Editing a minibinder against a bacterial winged helix-turn-helix transcriptional regulator

Target sequence: MKPSPSTEDGLAWAPDPNATMGSLTGTLSSLLRIPFEAQASRVYKALATSGYPEIREAHGAVFRHLPLVGASVSDLARRAGMAKQSMGYLVDSLVSLGYLEIRKDPSDRRVNIVQMSPKGIEMMRIATDIGKRIENEWAERMGVVEMGSLRALLKLLASSIPDLANADADPETRPPADVSSN

Starting binder: RGSYFKSRAEMEEHFRLLVEYVLDAADLSGDEDDKAEAREIVAALLPHFIGTSPFATSGLRAIYDSAMS

Computed backbone of the complex, before any changes:
């Protein structure tokens, strides 16, 4: 049966044989992912013309998850939900391009800590400015009040979720994933 | 031996750049909650840099005081 062109007053929907399994618009995760990916794509394209042509969208996994004080590749991979080897490849590329630096952990010289370089911090400032400009463009289209309400609701939602960084850093505050008592 | 940075100047420059980034990013939002959170983050960065520094730390305090004033 051919899907109808729309549900009443709902999201605009047209049949698309290229729709992905993850693009079904009825889920909250799809609704959040659409604007996130749209903004990210535009930020990385604008970075390329703003003096950072080596930065690709795949590098975003590093920048989104790297703590301000740095982290090991293992910790960074865990935060990003990536295999250590895949994260290591991205980190090595960014180090060779001068956006990241690797330092020894002062408490354990066997551990390498990845952190942003001065060049990397400057790139992040420009990326943040571009992101704000895009948000302002969207506010002009959907409404400034509506964008402000969206921001407030997203902050409320985030404060209602256990902190993923705390869950990773303090396993005692998470329920066991596999409880042997059952 | 446990040095994160090769010199005091390098450490102070990284601290300053991080502090400026955090505070400036919050200023872009204009939201007072974001500004308050940014100041808390900067307040947490200072003891981390002091606690891991193999160098004199009075410059870190001076950078912090200037940025937070």
């Amino acid at each position: 049966m051919k899907p109808s062109p729309s549900t009443e007053d709902g999201l605009a929907w047209a049949p698309d044989p290229n729709a992905t399994m993850g693009s079904l618009t009825g889920t909250l995760s799809s609704l959040l992912r659409i604007p996130f990916e749209a903004q990210a794509s535009r930020v990385y394209k604008a970075l390329a013309t703003s003096g950072y042509p080596e930065i690709r969208e795949a590098h975003g996994a590093v920048f989104r998850h790297l703590p301000l004080v740095g982290a090991s590749v293992s910790d960074l991979a865990r935060r990003a939900g990536m295999a250590k080897q895949s994260m290591g490849y991205l980190v090595d590329s960014l180090v060779s391009l001068g956006y990241l630096e690797i330092r020894k952990d002062p408490s354990d010289r066997r551990v390498n800590i990845v952190q942003m370089s001065p060049k990397g911090i400057e790139m992040m400032r420009i990326a943040t400015d571009i992101g704000k400009r895009i948000e302002n463009e969207w506010a002009e289209r959907m409404g400034v009040v509506e964008m402000g309400s969206l921001r407030a609701l997203l902050k409320l939602l985030a404060s209602s979720i256990p902190d993923l960084a705390n869950a990773d850093a303090d396993p005692e505050t998470r329920p066991p994933a596999d409880v042997s008592s059952n | 031996r446990g040095s994160y940075f090769k010199s005091r100047a390098e450490m102070e420059e990284h601290f300053r750049l991080l502090v400026e980034y955090v505070l400036d990013a919050a200023d872009l939002s204009g939201d007072e909650d974001d500004k308050a959170e940014a100041r808390e983050i900067v307040a947490a960065l200072l003891p981390h840099f002091i606690g891991t520094s193999p160098f004199a730390t009075s410059g870190l305090r001076a950078i912090y005081d200037s940025a937070m004033s």

Every structure and effect on binding described here is a computed estimate, not a measurement.

1. L18A+Y21L is predicted to bind worse than the starting design. The binder's L18 rests against the target's I121, which alanine hardly reaches. Leucine at 21 keeps the tyrosine's contacts with target M124 and R125 and adds I121, but cannot hydrogen-bond to T128. Both first-helix side chains shrink, so either could be responsible.

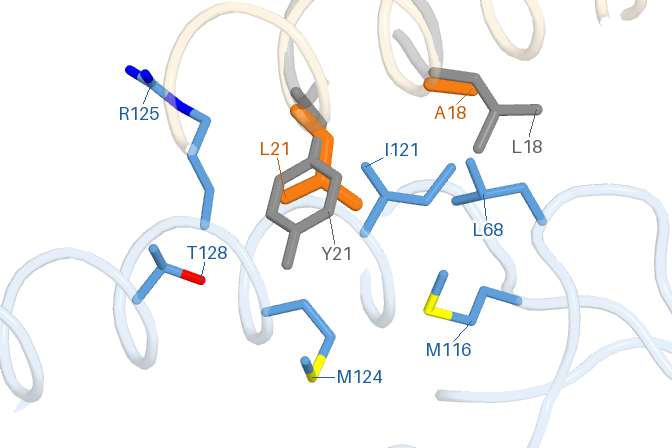
L18A+Y21L near target I121, M124, R125 and T128, with old side chains gray, new ones orange and target residues blue. Only one of the repeated predictions is pictured each time, with dashes for its possible hydrogen bonds; some don't hold up in repeat predictions, and the text doesn't count them.

2. E20K+A25S leaves predicted binding essentially unchanged. Lysine loses the glutamate's faint contact with target R125, while serine, like alanine, only grazes T128. The salt bridge from binder D24 to R125 also disappears, which suggests it is dispensable. The starting design remains the running best.

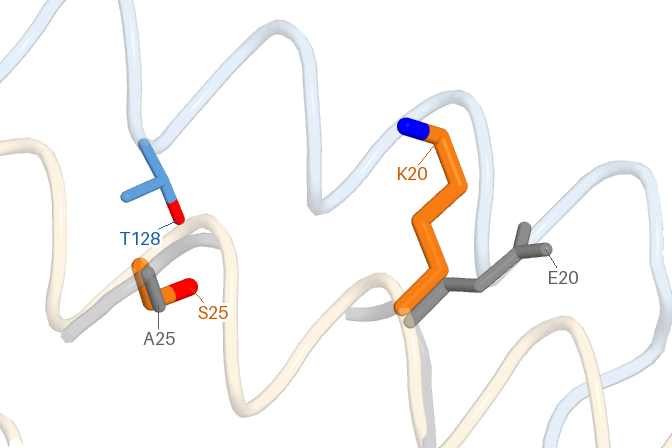
E20K+A25S beside target T128.

3. R1Q+L17M+L18D comes out far behind in the prediction. Originally, binder R1 brushes target R109, L17 lies against P118 and I121, and L18 also meets I121. The candidate cannot be placed reliably, so its contacts are unknown. A carboxylate facing a nonpolar patch is a plausible cause, though it is not tested alone.

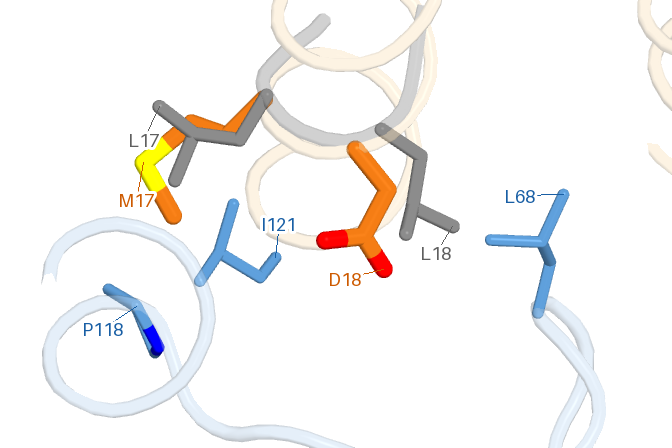
L17M and L18D, laid onto the earlier pose, with target L68, P118 and I121.

4. With H14P+L17V, predicted binding is reduced. Binder H14 had hydrogen-bonded to the backbone of target M116, next to where L17 covers P118 and I121. The new binding mode is uncertain. Proline cannot donate that bond and tends to disrupt helices, while valine has less reach than leucine, so both edits are suspects.

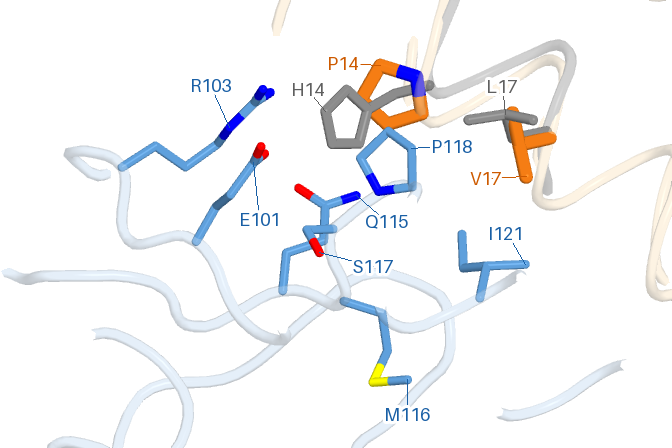
H14P+L17V near target M116, P118 and I121.

5. F5L+E20H is level with the running best by the score. Binder position 5 loses a marginal contact with target Q115, and histidine at 20 skims R125 as glutamate did. Elsewhere, small changes include a new salt bridge from binder K6 to target E101 and the loss of binder L45's contact with target L68. Neither edit is kept.

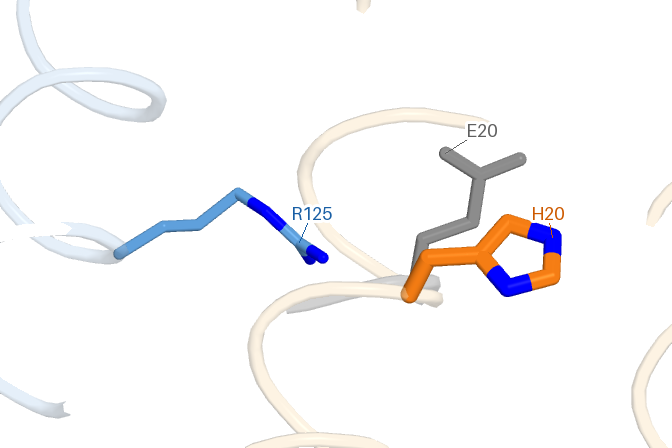
E20H next to target R125.

6. G2R+L17A+L28D is a poorer predicted binder. Binder G2 only brushes target P106, but L17 covers P118 and I121, and L28 leans on T128 and D129. No trustworthy pose emerges. Alanine removes nonpolar surface, and aspartate at 28 would put a negative charge beside the target's D129; either might explain the loss.

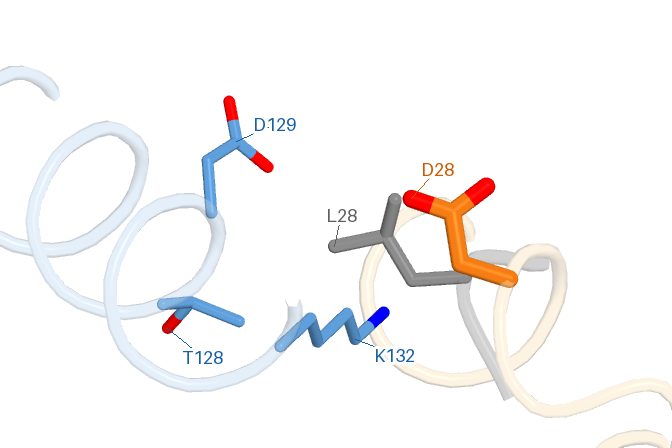
L28D with target T128, D129 and K132.

7. Y4R+D24H is predicted to bind better and becomes the running best. In the binder's N-terminal loop, arginine keeps the tyrosine's backbone hydrogen bond to target R103 and its contact with P106. It adds contact with I113 and hydrogen bonds to Q115 and the backbone of V69, as suits a long side chain with several donors. On the first helix, H24 trades the aspartate's salt bridge for hydrogen bonds to both target R125 and D129. The pose shifts too, and binder R1 gains a backbone hydrogen bond to target R109, so the credit cannot be divided.

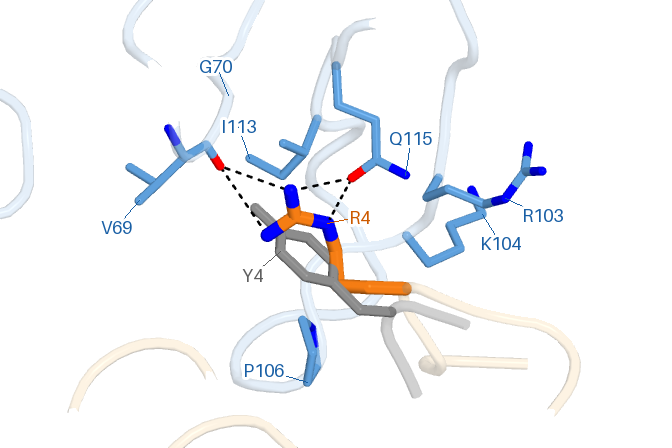
Y4R among target V69, R103, P106, I113 and Q115.

8. Y21W+L45W is greatly inferior by the score. Tryptophan at 21 retains target M124 and R125, adds L68, M116 and I121, and hydrogen-bonds to T128. On the binder's second helix, W45 reaches target V69 as well as L68. These gains do not explain the drop. Binder R4 does lose its hydrogen bonds to target Q115, so the added bulk may disturb the fit elsewhere.

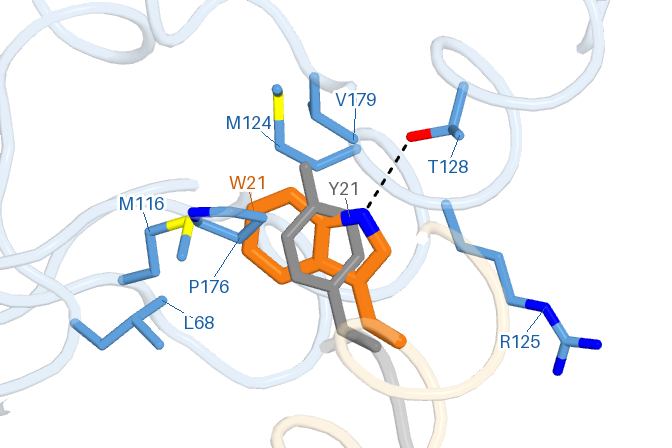
Y21W with target L68, M116, M124, R125 and T128.

9. K6W+H48E makes no real difference to predicted binding and is not kept. Tryptophan removes a positive charge near target R103 and lies against R103 and Q115, while glutamate at 48 touches V69 as histidine did. The pose moves: binder S3 gains contacts with target I102, R103 and N112, but binder R4 lets go of V69 and P106. Gains and losses may cancel.

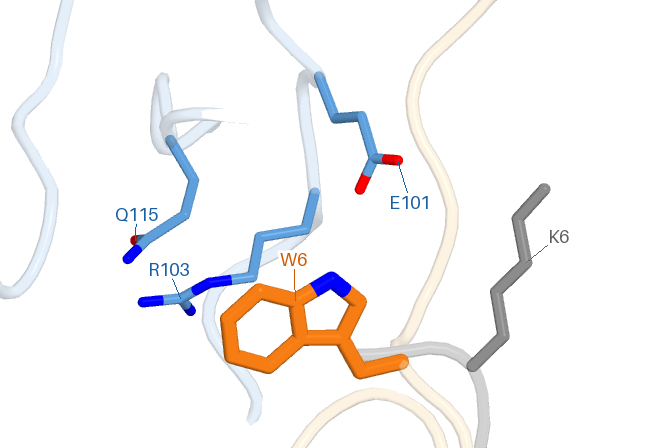
K6W near target E101, R103 and Q115, with the old binder laid onto the new pose.

10. F5W+G51S+P54S comes out ahead in the prediction and is the new running best. The larger ring at binder position 5 settles against target Q115, which phenylalanine only grazed. Positions 51 and 54 make no lasting target contact before or after. Binder R4 gains contact with target R103 but loses its backbone bond to Q115. W5 is the visible explanation, although the serines could act through the binder's own fold.

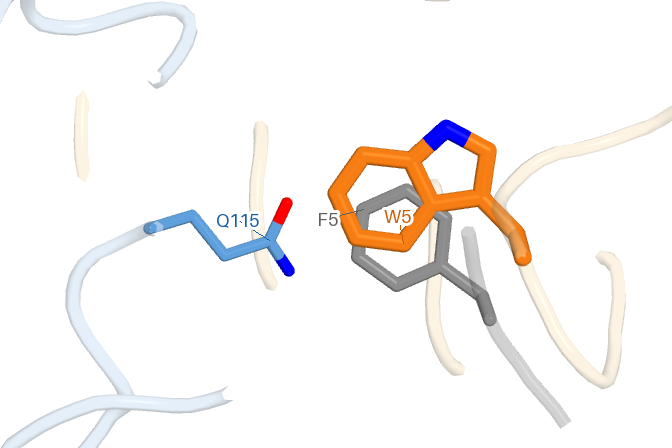
F5W beside target Q115.

11. D31Q+E37Q is predicted to bind about as well as the running best, which stays. Neutralizing binder D31 reduces its salt bridge with target K155 to a slight touch, and position 37 stays off the interface. Binder D33 now pairs with K155, so a neighboring carboxylate can apparently stand in.

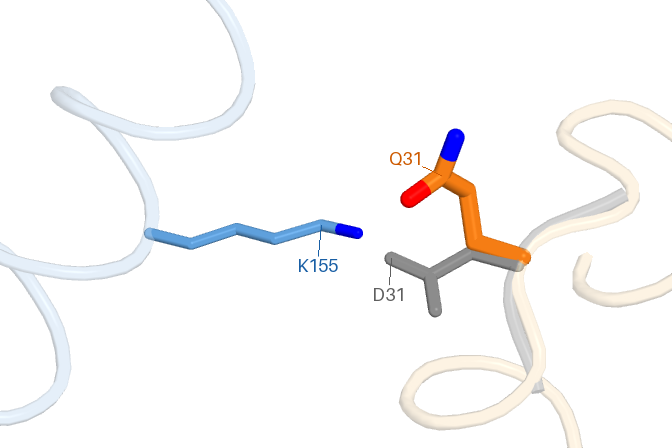
D31Q next to target K155.

12. R1K+S69A is superior by the score and takes over as the running best. These are the binder's two end residues, and neither holds a steady contact with the target before or after. The hydrogen bond from binder Y21 to target T128, present at the start and since lost, returns. The contacts do not show why such remote edits would help.

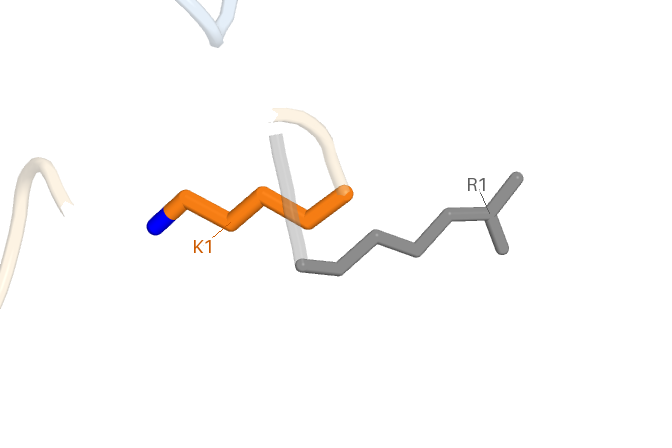
R1K, with no target residue close enough to be drawn.

13. W5F+Y21F+H24S sharply reduces predicted binding. F5 goes back to skimming target Q115. F21 keeps M124 and R125 and reaches L68, but lacks the hydroxyl that bonded to T128. The short serine at 24 loses the histidine's hydrogen bonds to R125 and D129, and binder V22 also leaves target L68. With several contacts weakened together, no single edit can be blamed.

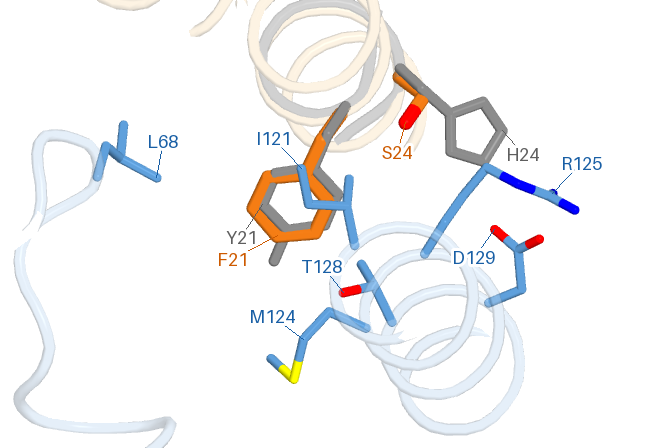
Y21F+H24S with target L68, M124, R125, T128 and D129.

14. R4L+A69S is predicted to bind worse. Leucine preserves the arginine's packing against target R103, P106 and I113, but not its hydrogen bonds to Q115 and the V69 backbone. That suggests the polar tip matters. However, the binder's residue 69, though still clear of the target, reverts part of candidate 12 and may contribute.

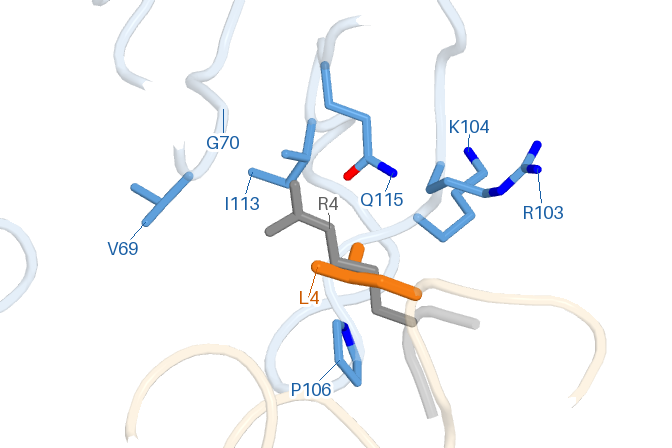
R4L among target V69, R103, P106, I113 and Q115.

15. L18W+I41L falls far behind in the prediction. Tryptophan keeps the leucine's contacts with target L68 and I121, adds M116 and hydrogen-bonds to the L68 backbone. Binder position 41 stays marginal. Binder H14 gains contacts with target E101 and P118, while binder V22 loses L68. The contacts give no clear reason for so large a drop, though the ring may be too bulky here.

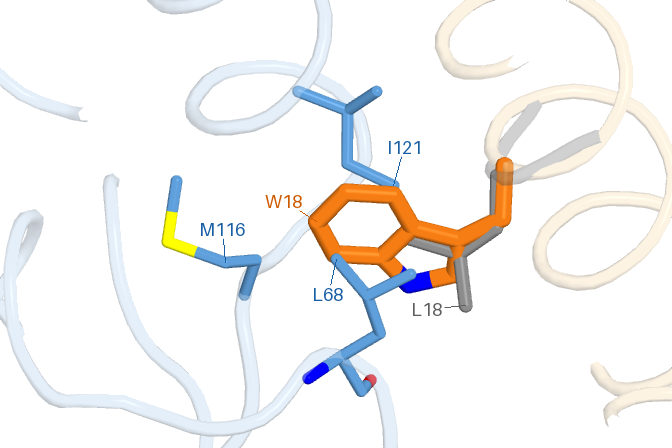
L18W with target L68, M116 and I121.

16. D34P+I41V+H48Y is a much poorer predicted binder. Proline removes binder D34's salt bridges to target R151 and K155, although binder D31 picks up R151. V41 still just brushes target L68, and Y48 keeps the contact with V69. The lost charge pairs or a proline in the second helix are likely causes, but neither is isolated.

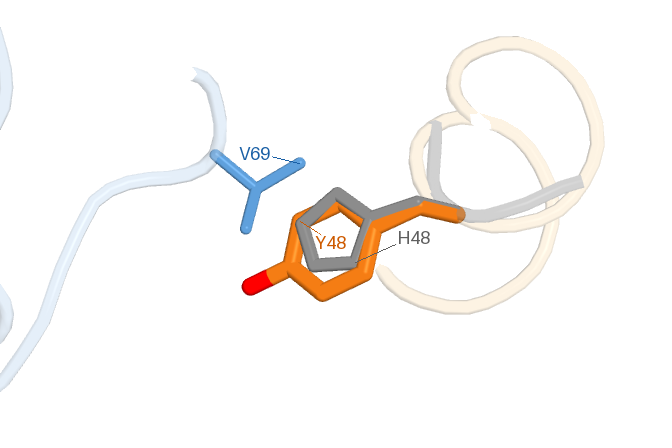
H48Y beside target V69.

The overall best is candidate 12, which carries R1K+Y4R+F5W+D24H+G51S+P54S+S69A. It is predicted to bind far better than the starting design, with a confidently modelled interface.

Final binder: KGSRWKSRAEMEEHFRLLVEYVLHAADLSGDEDDKAEAREIVAALLPHFISTSSFATSGLRAIYDSAMA

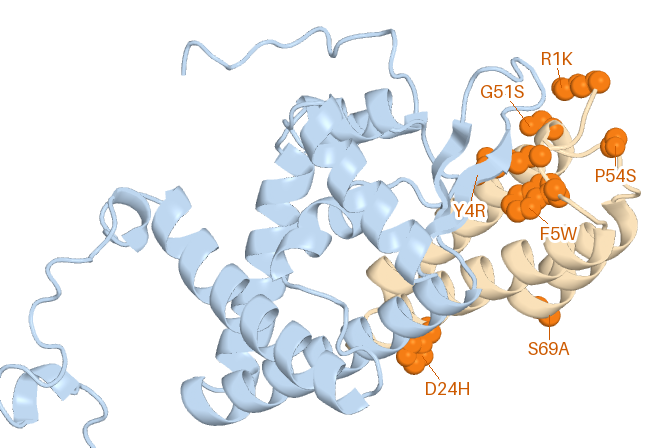
The final complex, with the target pale blue, the binder pale orange and side chains that differ from the start as orange spheres.

Bearing in mind that every candidate combines edits, the predictions favor a first helix with medium-sized nonpolar side chains: binder L17, L18 and V22 against target P118, I121 and L68, and L28 against T128 and K132. They favor tyrosine at 21, covering target M124 and R125 and bonding to T128, and histidine at 24, linking R125 and D129.

In the binder's N-terminal loop, they favor arginine at 4, bonding to target Q115 and the V69 backbone, with tryptophan at 5 resting on Q115. Acidic side chains suit the target's basic residues: binder E10 pairs with R103, and D31 and D34 with K155, with D34 also reaching R151. D31 looks replaceable while another carboxylate is nearby, and binder position 20 appears tolerant.

The predictions disfavor candidates that shrink L17 or L18, put aspartate at 18 or 28, replace Y21, or introduce proline at helical positions 14 or 34. Extra bulk also calls for caution: candidates with tryptophan at 18, or at 21 and 45, add contacts yet are predicted to bind far worse.